Engineer: The target is a bacterial NFACT RNA binding domain-containing protein, possibly just one domain of it: MARRFVSPDGFTVLVGRSAADNDLLTLKLGEPRDAWLHVAAGSGSHVVVRNPEGLERLPRDTLRFAAALAVSYSKARRGGSVTVHVATCADVSKPRGLPPGKVQLRRFSSVQVSPSRED

The starting design is a 90-residue minibinder: SADEDQDAEFQRLQDEYGNNPQATAARMSPAEKRRYLALLRRLLARLERLRRQGEADDEDESDIQLARWYIKLLETGQVPTDAETAALRQ

This is the structural model for those sequences.
Amino acid sequence: MARRFVSPDGFTVLVGRSAADNDLLTLKLGEPRDAWLHVAAGSGSHVVVRNPEGLERLPRDTLRFAAALAVSYSKARRGGSVTVHVATCADVSKPRGLPPGKVQLRRFSSVQVSPSRED
Amino acid sequence: SADEDQDAEFQRLQDEYGNNPQATAARMSPAEKRRYLALLRRLLARLERLRRQGEADDEDESDIQLARWYIKLLETGQVPTDAETAALRQ
């Protein structure tokens, strides 16, 4: 049962509540063009941004909002900038044999979350 | 603290298993398996106590699920099936 937020641009943002919830959110509930975000290092929630219109690029403020949530719901260090991976759900897979919450990314980009803004 | 040390050791275990937990478990010595099972059981007991007290956060719930998953792998030598993994959520 994921947490639900609304971005500054009006996009629904979903945040997983456990490792198993992350798998459900990412692999079953996420649509192929939905954005997917997770901190690059360490454990944390999966964050999915609903993209019902199928935009190739989501607005910058929405991605920054979602990345800040990924940091907030993670164990990542907060002493400096935190790297967050950004992909689509289409680029996320889970080969058999991986533990709950662990997935693989075919491709991704990165955004930095600054400690001075927490967003 | 002892809890922080336990958490750090659990993270190192997860890193060691990486993207191929079954192969990693298969090459572990019996002594390594015993050590990791002891860690996982202590971790799980602590986290289940927190949950019974209403004090477990999201990350604690994830770690319960993960600890159960790794225990099953080490006890049986096989990664849990999708059905078995779903049952570990309880």

Where does it sit?

Analyst: Mostly against target loops, with the binder's fourth helix supplying most contacts. The site includes the target's basic Arg3, Arg17 and Lys75, its Ser18 to Ala20 stretch, and its proline-rich Gly97 to Pro100 loop. All structures here are computed, and whether binding rises or falls is a prediction that no measurement has checked. Each step edits the best binder so far, the reference.

Engineer: The first step changes Pro21 to Gly in helix 2 and Glu59 to Asp in helix 4. What happens?

Analyst: Pro21 grazes the target's Gly97 to Pro99, while Glu59 rests against target Lys75 and hydrogen-bonds to its backbone. The predicted effect is strongly negative, and no reliable binding pose emerges. Aspartate may fall short of that backbone, or glycine may loosen the helix.

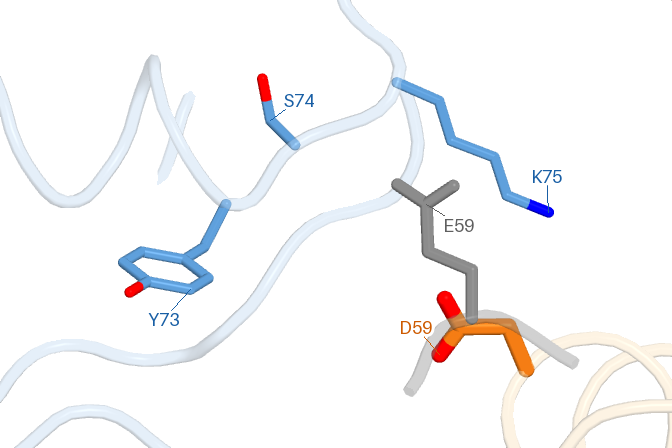
Glu59 to Asp near target Tyr73, Ser74 and Lys75, with the old side chain gray, the new one orange and the target blue. In every panel, a dashed line is a polar contact in that particular model; the text follows the consensus of the predictions, so the two can differ.

Engineer: What about Ser62 to Tyr with Tyr70 to Ile, both in helix 4?

Analyst: Ser62 nestles against target Ser18 and Ala19, hydrogen-bonding to the latter's backbone, and Tyr70 leans on target Pro99. The pair is heavily disfavored by the calculation, which cannot place the binder with confidence. A ring may crowd serine's spot, and isoleucine may cover the proline less well.

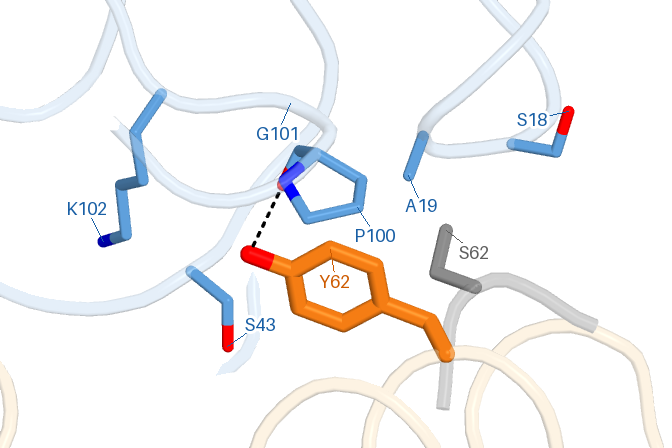
Ser62 to Tyr near target Ser18, Ala19 and Pro100.

Engineer: And Asp58 to Gln with Asp63 to Glu, on the same helix?

Analyst: Asp58 forms a salt bridge with target Arg3 and lies against Arg17; Asp63 bridges to target Lys75. These edits are predicted to impair binding severely, leaving the pose uncertain. Glutamine gives up the charge facing Arg3, a plausible cause, though the longer acid at 63 could contribute.

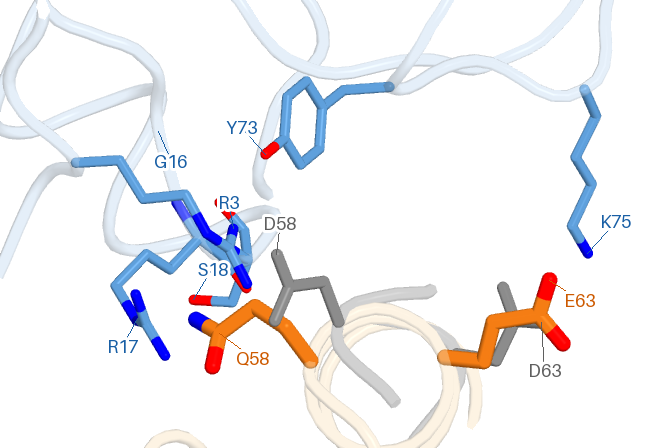
Asp58 to Gln and Asp63 to Glu, overlaid on the reference pose near target Arg3, Arg17 and Lys75.

Engineer: How do Asn19 to Asp, in a loop, and Ala87 to Gly, in helix 5, fare?

Analyst: Asn19 brushes target Leu98, Lys102 and Gln104, and Ala87 has no lasting contact. The pair is predicted to improve binding and becomes the reference. Asp19 touches the same residues just as lightly, Gly87 stays clear, and the binder's Glu59 gains a salt bridge with target Lys75. An acid near Lys102 plausibly helps, but neither edit is isolated.

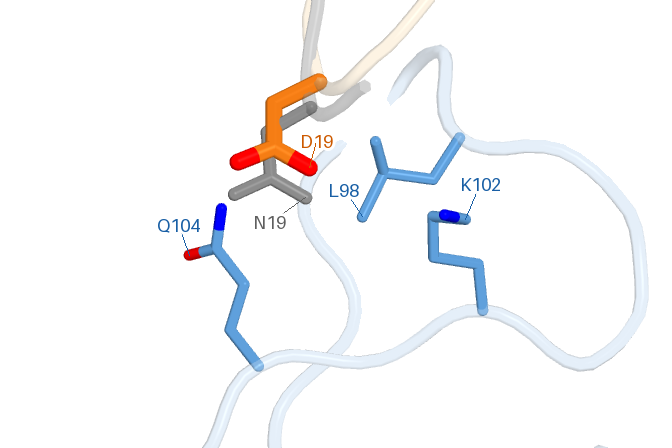
Asn19 to Asp near target Leu98, Lys102 and Gln104.

Engineer: What if that Asp19 goes to His, and Ser62 to Thr?

Analyst: Asp19 has those glancing contacts, and Ser62 its bond to the target's Ala19 backbone. This is expected to hurt badly, with no dependable pose. Histidine removes the negative charge near Lys102, and threonine's extra methyl may fit poorly; either could be responsible.

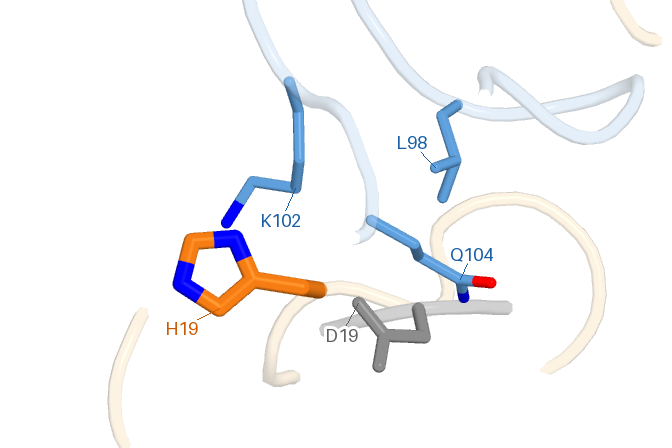
Asp19 to His, overlaid on the reference pose near target Leu98, Lys102 and Gln104.

Engineer: Take Tyr36 to Asn in helix 3 and Arg89 to Asn in helix 5.

Analyst: Tyr36 makes no steady target contact, and Arg89 rests on target Ala20. The calculation favors this pair, so both edits join the reference. Asn36 stays off the interface, Asn89 only skims Ala20, and the binder's Glu59 loses its bridge to Lys75. In this model Glu59 pairs with target Arg77, and Asp19 with target Lys102. The edited residues' contacts don't explain the gain, though shedding a positive charge may suit this basic site.

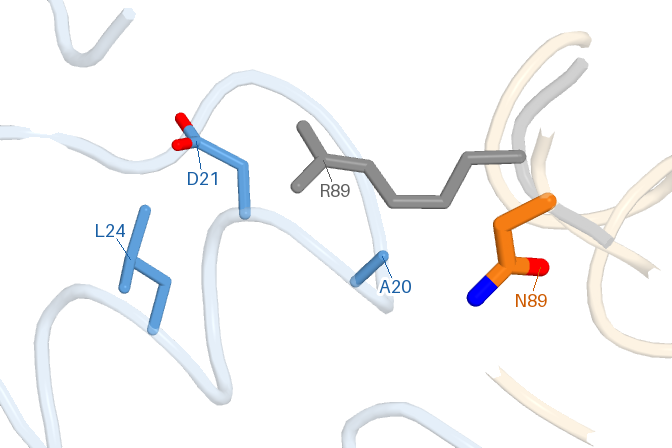
Arg89 to Asn near target Ala20, Asp21 and Leu24.

Engineer: What comes of Asp58 to Glu with Glu59 to His?

Analyst: These acids pair with target Arg3 and Arg77 respectively, and Glu59 also holds the Lys75 backbone. The predicted effect is negative. Glu58 keeps its bridge and adds target Tyr73, but His59 merely lies along Tyr73, Ser74 and Lys75. Losing both polar links at 59 is a likely cost.

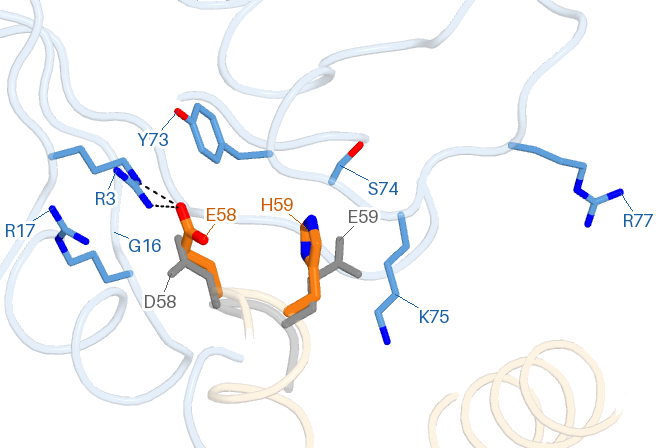
Asp58 to Glu and Glu59 to His near target Arg3, Tyr73, Lys75 and Arg77.

Engineer: And Asp58 to Trp with Ser62 to Tyr?

Analyst: The originals bind target Arg3 and the Ala19 backbone. The swap is predicted to diminish binding sharply. The pose shifts: Trp58 lies against target Arg17, Ser18, Gly44 and Ser45, without a salt bridge, and Tyr62 bonds to the Pro100 backbone instead. New hydrogen bonds form elsewhere, but the binder's Glu59 and Gln65 lose theirs to Lys75, Ser18 and Ala19. The two rings probably push the helix out of position.

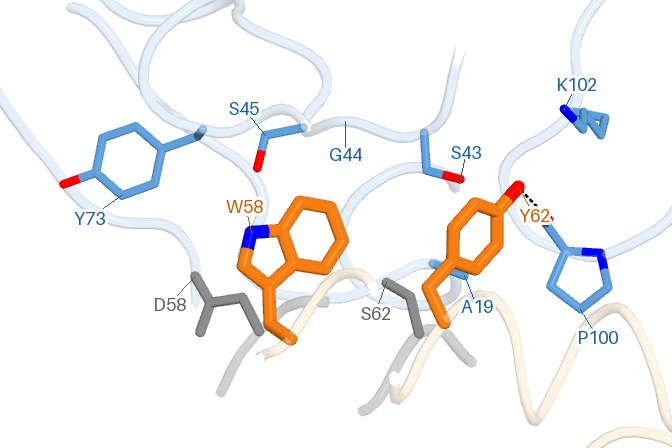
Asp58 to Trp and Ser62 to Tyr near target Ala19, Gly44, Ser45 and Pro100.

Engineer: How about Asp63 to Gln, with Val79 to Thr in a loop?

Analyst: Asp63 pairs with target Lys75, and Val79 touches target Gly97. The predicted effect is neutral, so the reference stands. Gln63 has no steady partner, while the similarly shaped Thr79 keeps Gly97. The binder's Glu59 trades its Lys75 backbone bond for one to target Ser43. The bridge from 63 therefore looks dispensable.

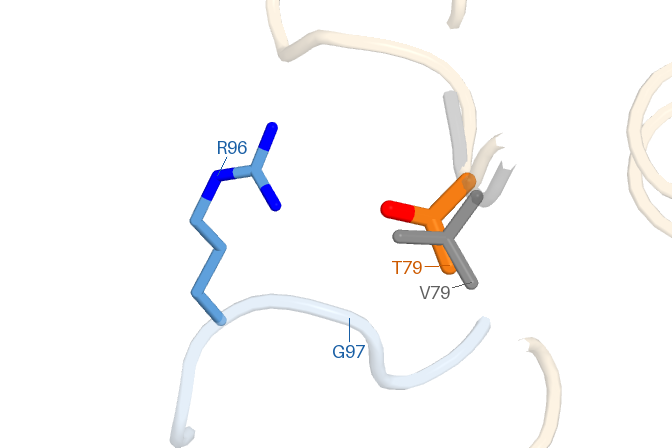
Val79 to Thr near target Arg96 and Gly97.

Engineer: What do Ser62 to Asp and Val79 to Tyr do?

Analyst: Ser62 sits on target Ser18 and Ala19, Val79 on Gly97. The calculation strongly disfavors them. Asp62 keeps serine's contacts and Tyr79 adds target Arg96, yet the binder's Gln65 loses its bonds to Ser18 and Ala19, and Asp58 leaves Arg17. An edit can apparently preserve its own contacts while disturbing its neighbors', though which edit does so here is unclear.

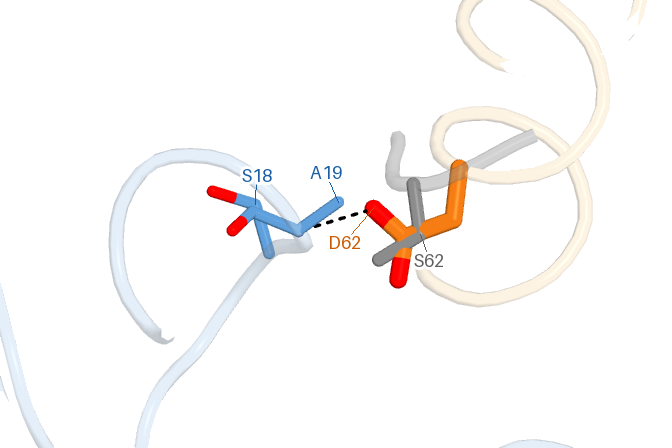
Ser62 to Asp near target Ser18 and Ala19.

Engineer: Consider Glu59 to Ala with Ser62 to Phe.

Analyst: Glu59 engages target Lys75 and Arg77, and Ser62 the Ala19 backbone. The edits are expected to hurt. Ala59 only touches Ser74 and Lys75. Phe62 spreads over target Arg17 to Ala19 and Ser43 to Ser45, while the binder's Gln65 lets go of Ser18 and Ala20. Broader packing and new bonds elsewhere seemingly cannot repay the lost polar links.

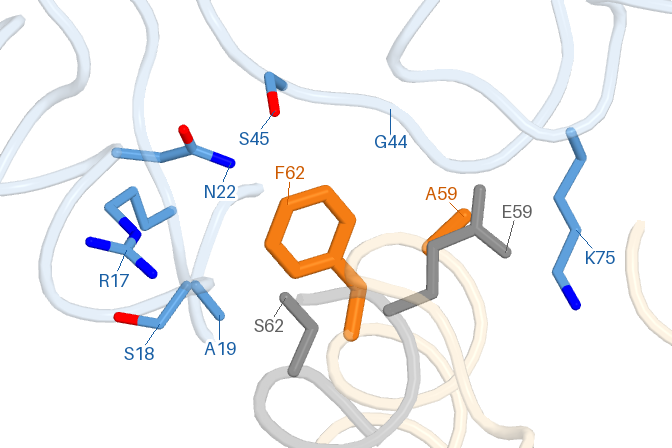
Ser62 to Phe and Glu59 to Ala near target Ser18, Ala19, Gly44 and Lys75.

Engineer: And Asp58 to Glu with Leu66 to Tyr, also in helix 4?

Analyst: Asp58 bridges to target Arg3, and Leu66 covers target Pro99 and Pro100. This is predicted to impair binding. Glu58 retains the bridge, but Tyr66 leaves the prolines for target Ala19, and the binder's Ser62 slips off Ser18. Leucine's nonpolar fit against the proline rings is probably missed.

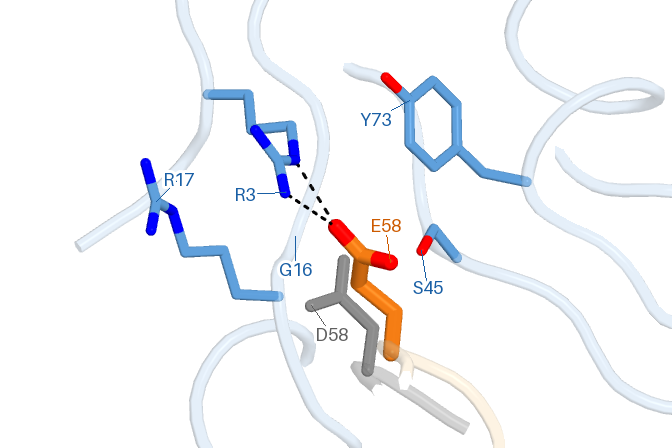
Asp58 to Glu near target Arg3, Arg17 and Tyr73.

Engineer: What about Asp58 to Glu with Glu59 to Lys?

Analyst: The original acids face target Arg3 and Arg77. Binding is predicted to diminish. Glu58 still reaches Arg3, whereas Lys59 rests on Ser74 and Lys75 with neither bridge nor backbone bond. A positive charge beside Lys75 and Arg77 is presumably unwelcome.

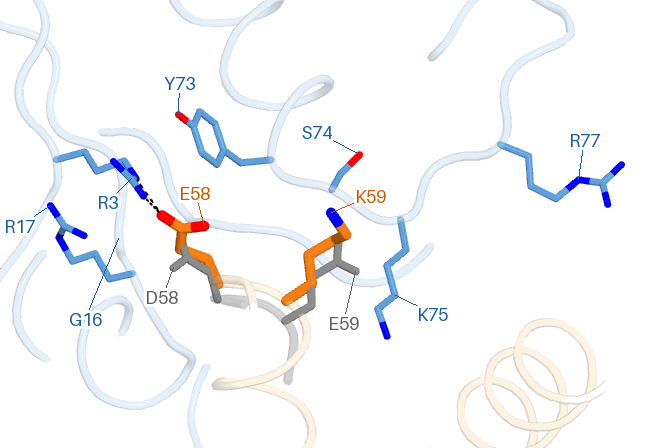
Asp58 to Glu and Glu59 to Lys near target Arg3, Lys75 and Arg77.

Engineer: How do Ala23 to Pro in helix 2 and Gln65 to Glu in helix 4 compare?

Analyst: Ala23 has no steady contact. Gln65 hydrogen-bonds to target Ser18 and the backbone of Ala19 and Ala20, and rests on Ala20. Predicted binding is essentially unchanged, and neither edit is kept. Pro23 stays off the target, and Glu65 preserves those contacts, probably because it has the same length and also accepts hydrogen bonds. Elsewhere the binder's Asp19 and Pro21 settle onto target Leu98 and Gly97, while Glu59 loses its backbone bond.

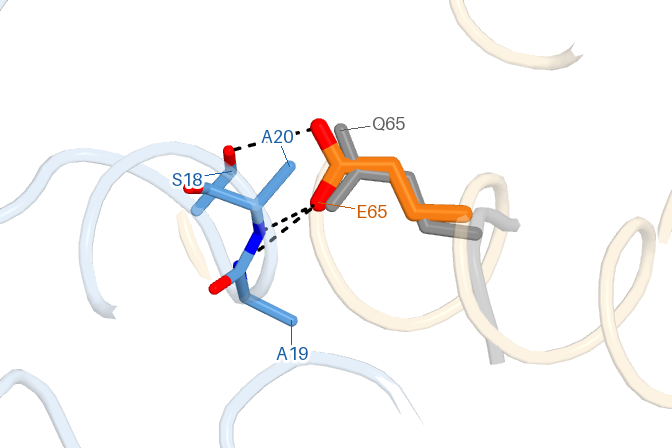
Gln65 to Glu near target Ser18, Ala19 and Ala20.

Engineer: Suppose Asp19 goes to Glu, and Asp58 to Glu too.

Analyst: These aspartates pair with target Lys102 and Arg3. The predicted effect is negative. Glu58 keeps Arg3, but Glu19 exchanges its salt bridge for a hydrogen bond to target Gln104, and the binder's Glu59 moves from the Lys75 backbone to Ser43. Length seems to matter as well as charge. Every variant with Glu58 so far fares worse, so it may share the blame.

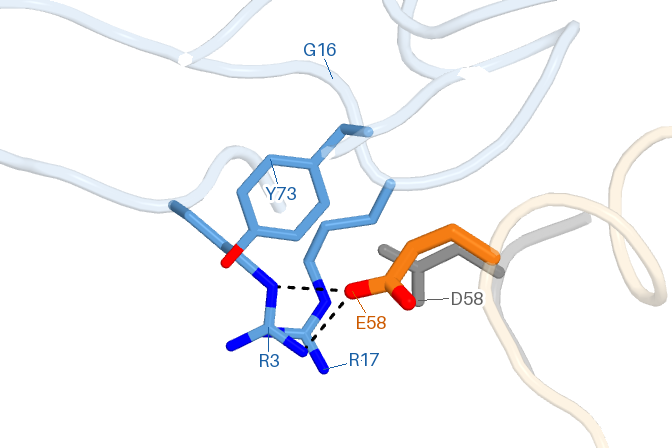
Asp58 to Glu near target Arg3, Gly16, Arg17 and Tyr73.

Engineer: And Pro21 to Leu, with Glu61 to Tyr in helix 4?

Analyst: Pro21 skims the target's Gly97 to Pro99, and Glu61 its Ser18. The calculation disfavors the pair. Leu21 settles against Leu98 and Pro99, Tyr61 just grazes Arg17 and Ser18, and the binder's Asp63 loses its Lys75 bridge. That loss was tolerated earlier, so the contacts leave this unexplained.

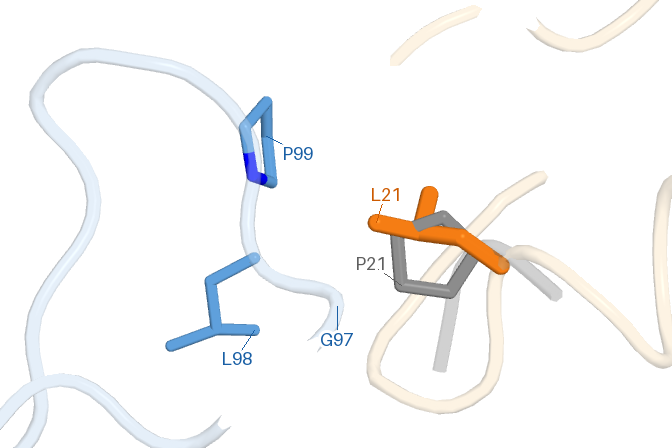
Pro21 to Leu near target Gly97, Leu98 and Pro99.

Engineer: What happens with Gly18 to Tyr, in a loop, and Ser62 to Lys?

Analyst: Gly18 lightly touches target Lys102, and Ser62 bonds to the Ala19 backbone. They are expected to hurt greatly, and no trustworthy pose results. Lysine may be too long for serine's place, and the loop may need glycine's flexibility.

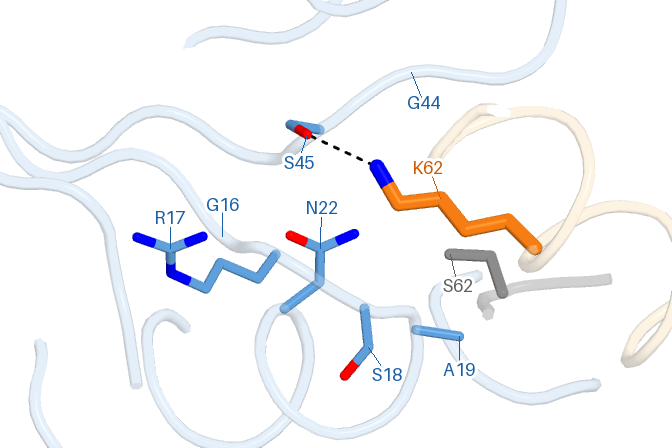
Ser62 to Lys near target Arg17, Ser18, Ala19 and Ser45.

Engineer: And Ser62 to Lys with Tyr70 to Phe?

Analyst: Ser62 sits on target Ser18 and Ala19, Tyr70 on Pro99. The predicted effect is strongly negative. Phe70 keeps Pro99, but Lys62 swaps the Ala19 backbone bond for one to target Ser45. The binder's Gln65 loses its Ser18 bond and Ala20 packing, and Glu59 its Lys75 backbone bond. Since the ring at 70 retains its contact, lysine is the likelier cause.

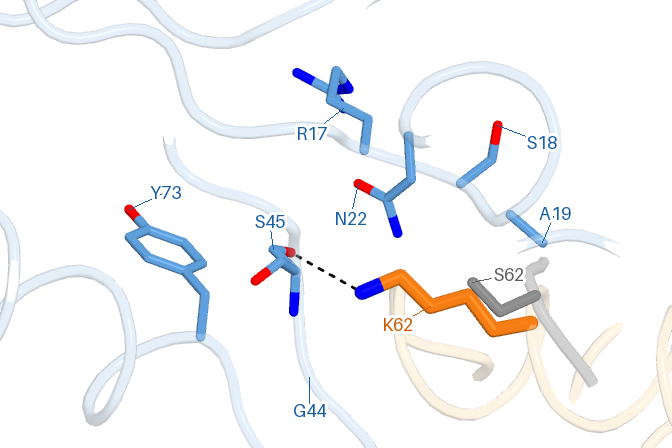
Ser62 to Lys near target Ser18, Ala19, Gly44 and Ser45.

Engineer: Which design comes out best overall?

Analyst: The one carrying Asn19 to Asp, Tyr36 to Asn, Ala87 to Gly and Arg89 to Asn. It has a confidently modelled interface and is predicted to bind better than the start: SADEDQDAEFQRLQDEYGDNPQATAARMSPAEKRRNLALLRRLLARLERLRRQGEADDEDESDIQLARWYIKLLETGQVPTDAETAGLNQ

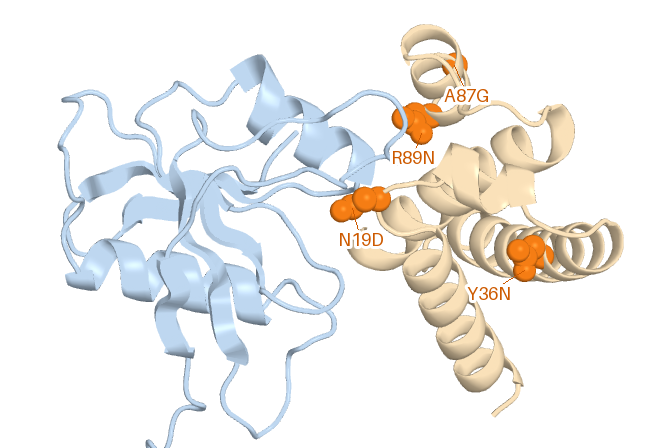
The final complex, with the target pale blue, the binder pale orange and side chains that differ from the start as orange spheres.

Engineer: So what does this target want from a binder?

Analyst: The predictions favor acids facing its basic residues: binder Asp58 at target Arg3, Glu59 at Lys75 and Arg77, and Asp19 at Lys102. Binder Asp63 appears less important. At the target's Ser18 to Ala20, they favor a small serine at binder position 62 and a hydrogen-bonding glutamine or glutamate at 65. Over the target's Gly97 to Pro100, the best design keeps nonpolar cover from Leu66, Trp69, Tyr70 and Val79, although Trp69 is never varied and threonine seems tolerated at 79.

Edits always come in pairs, so single positions are judged by inference. Still, the predictions argue against enlarging Ser62, removing or resizing the acids at 19, 58 and 59, and trading established hydrogen bonds and salt bridges for bulkier packing.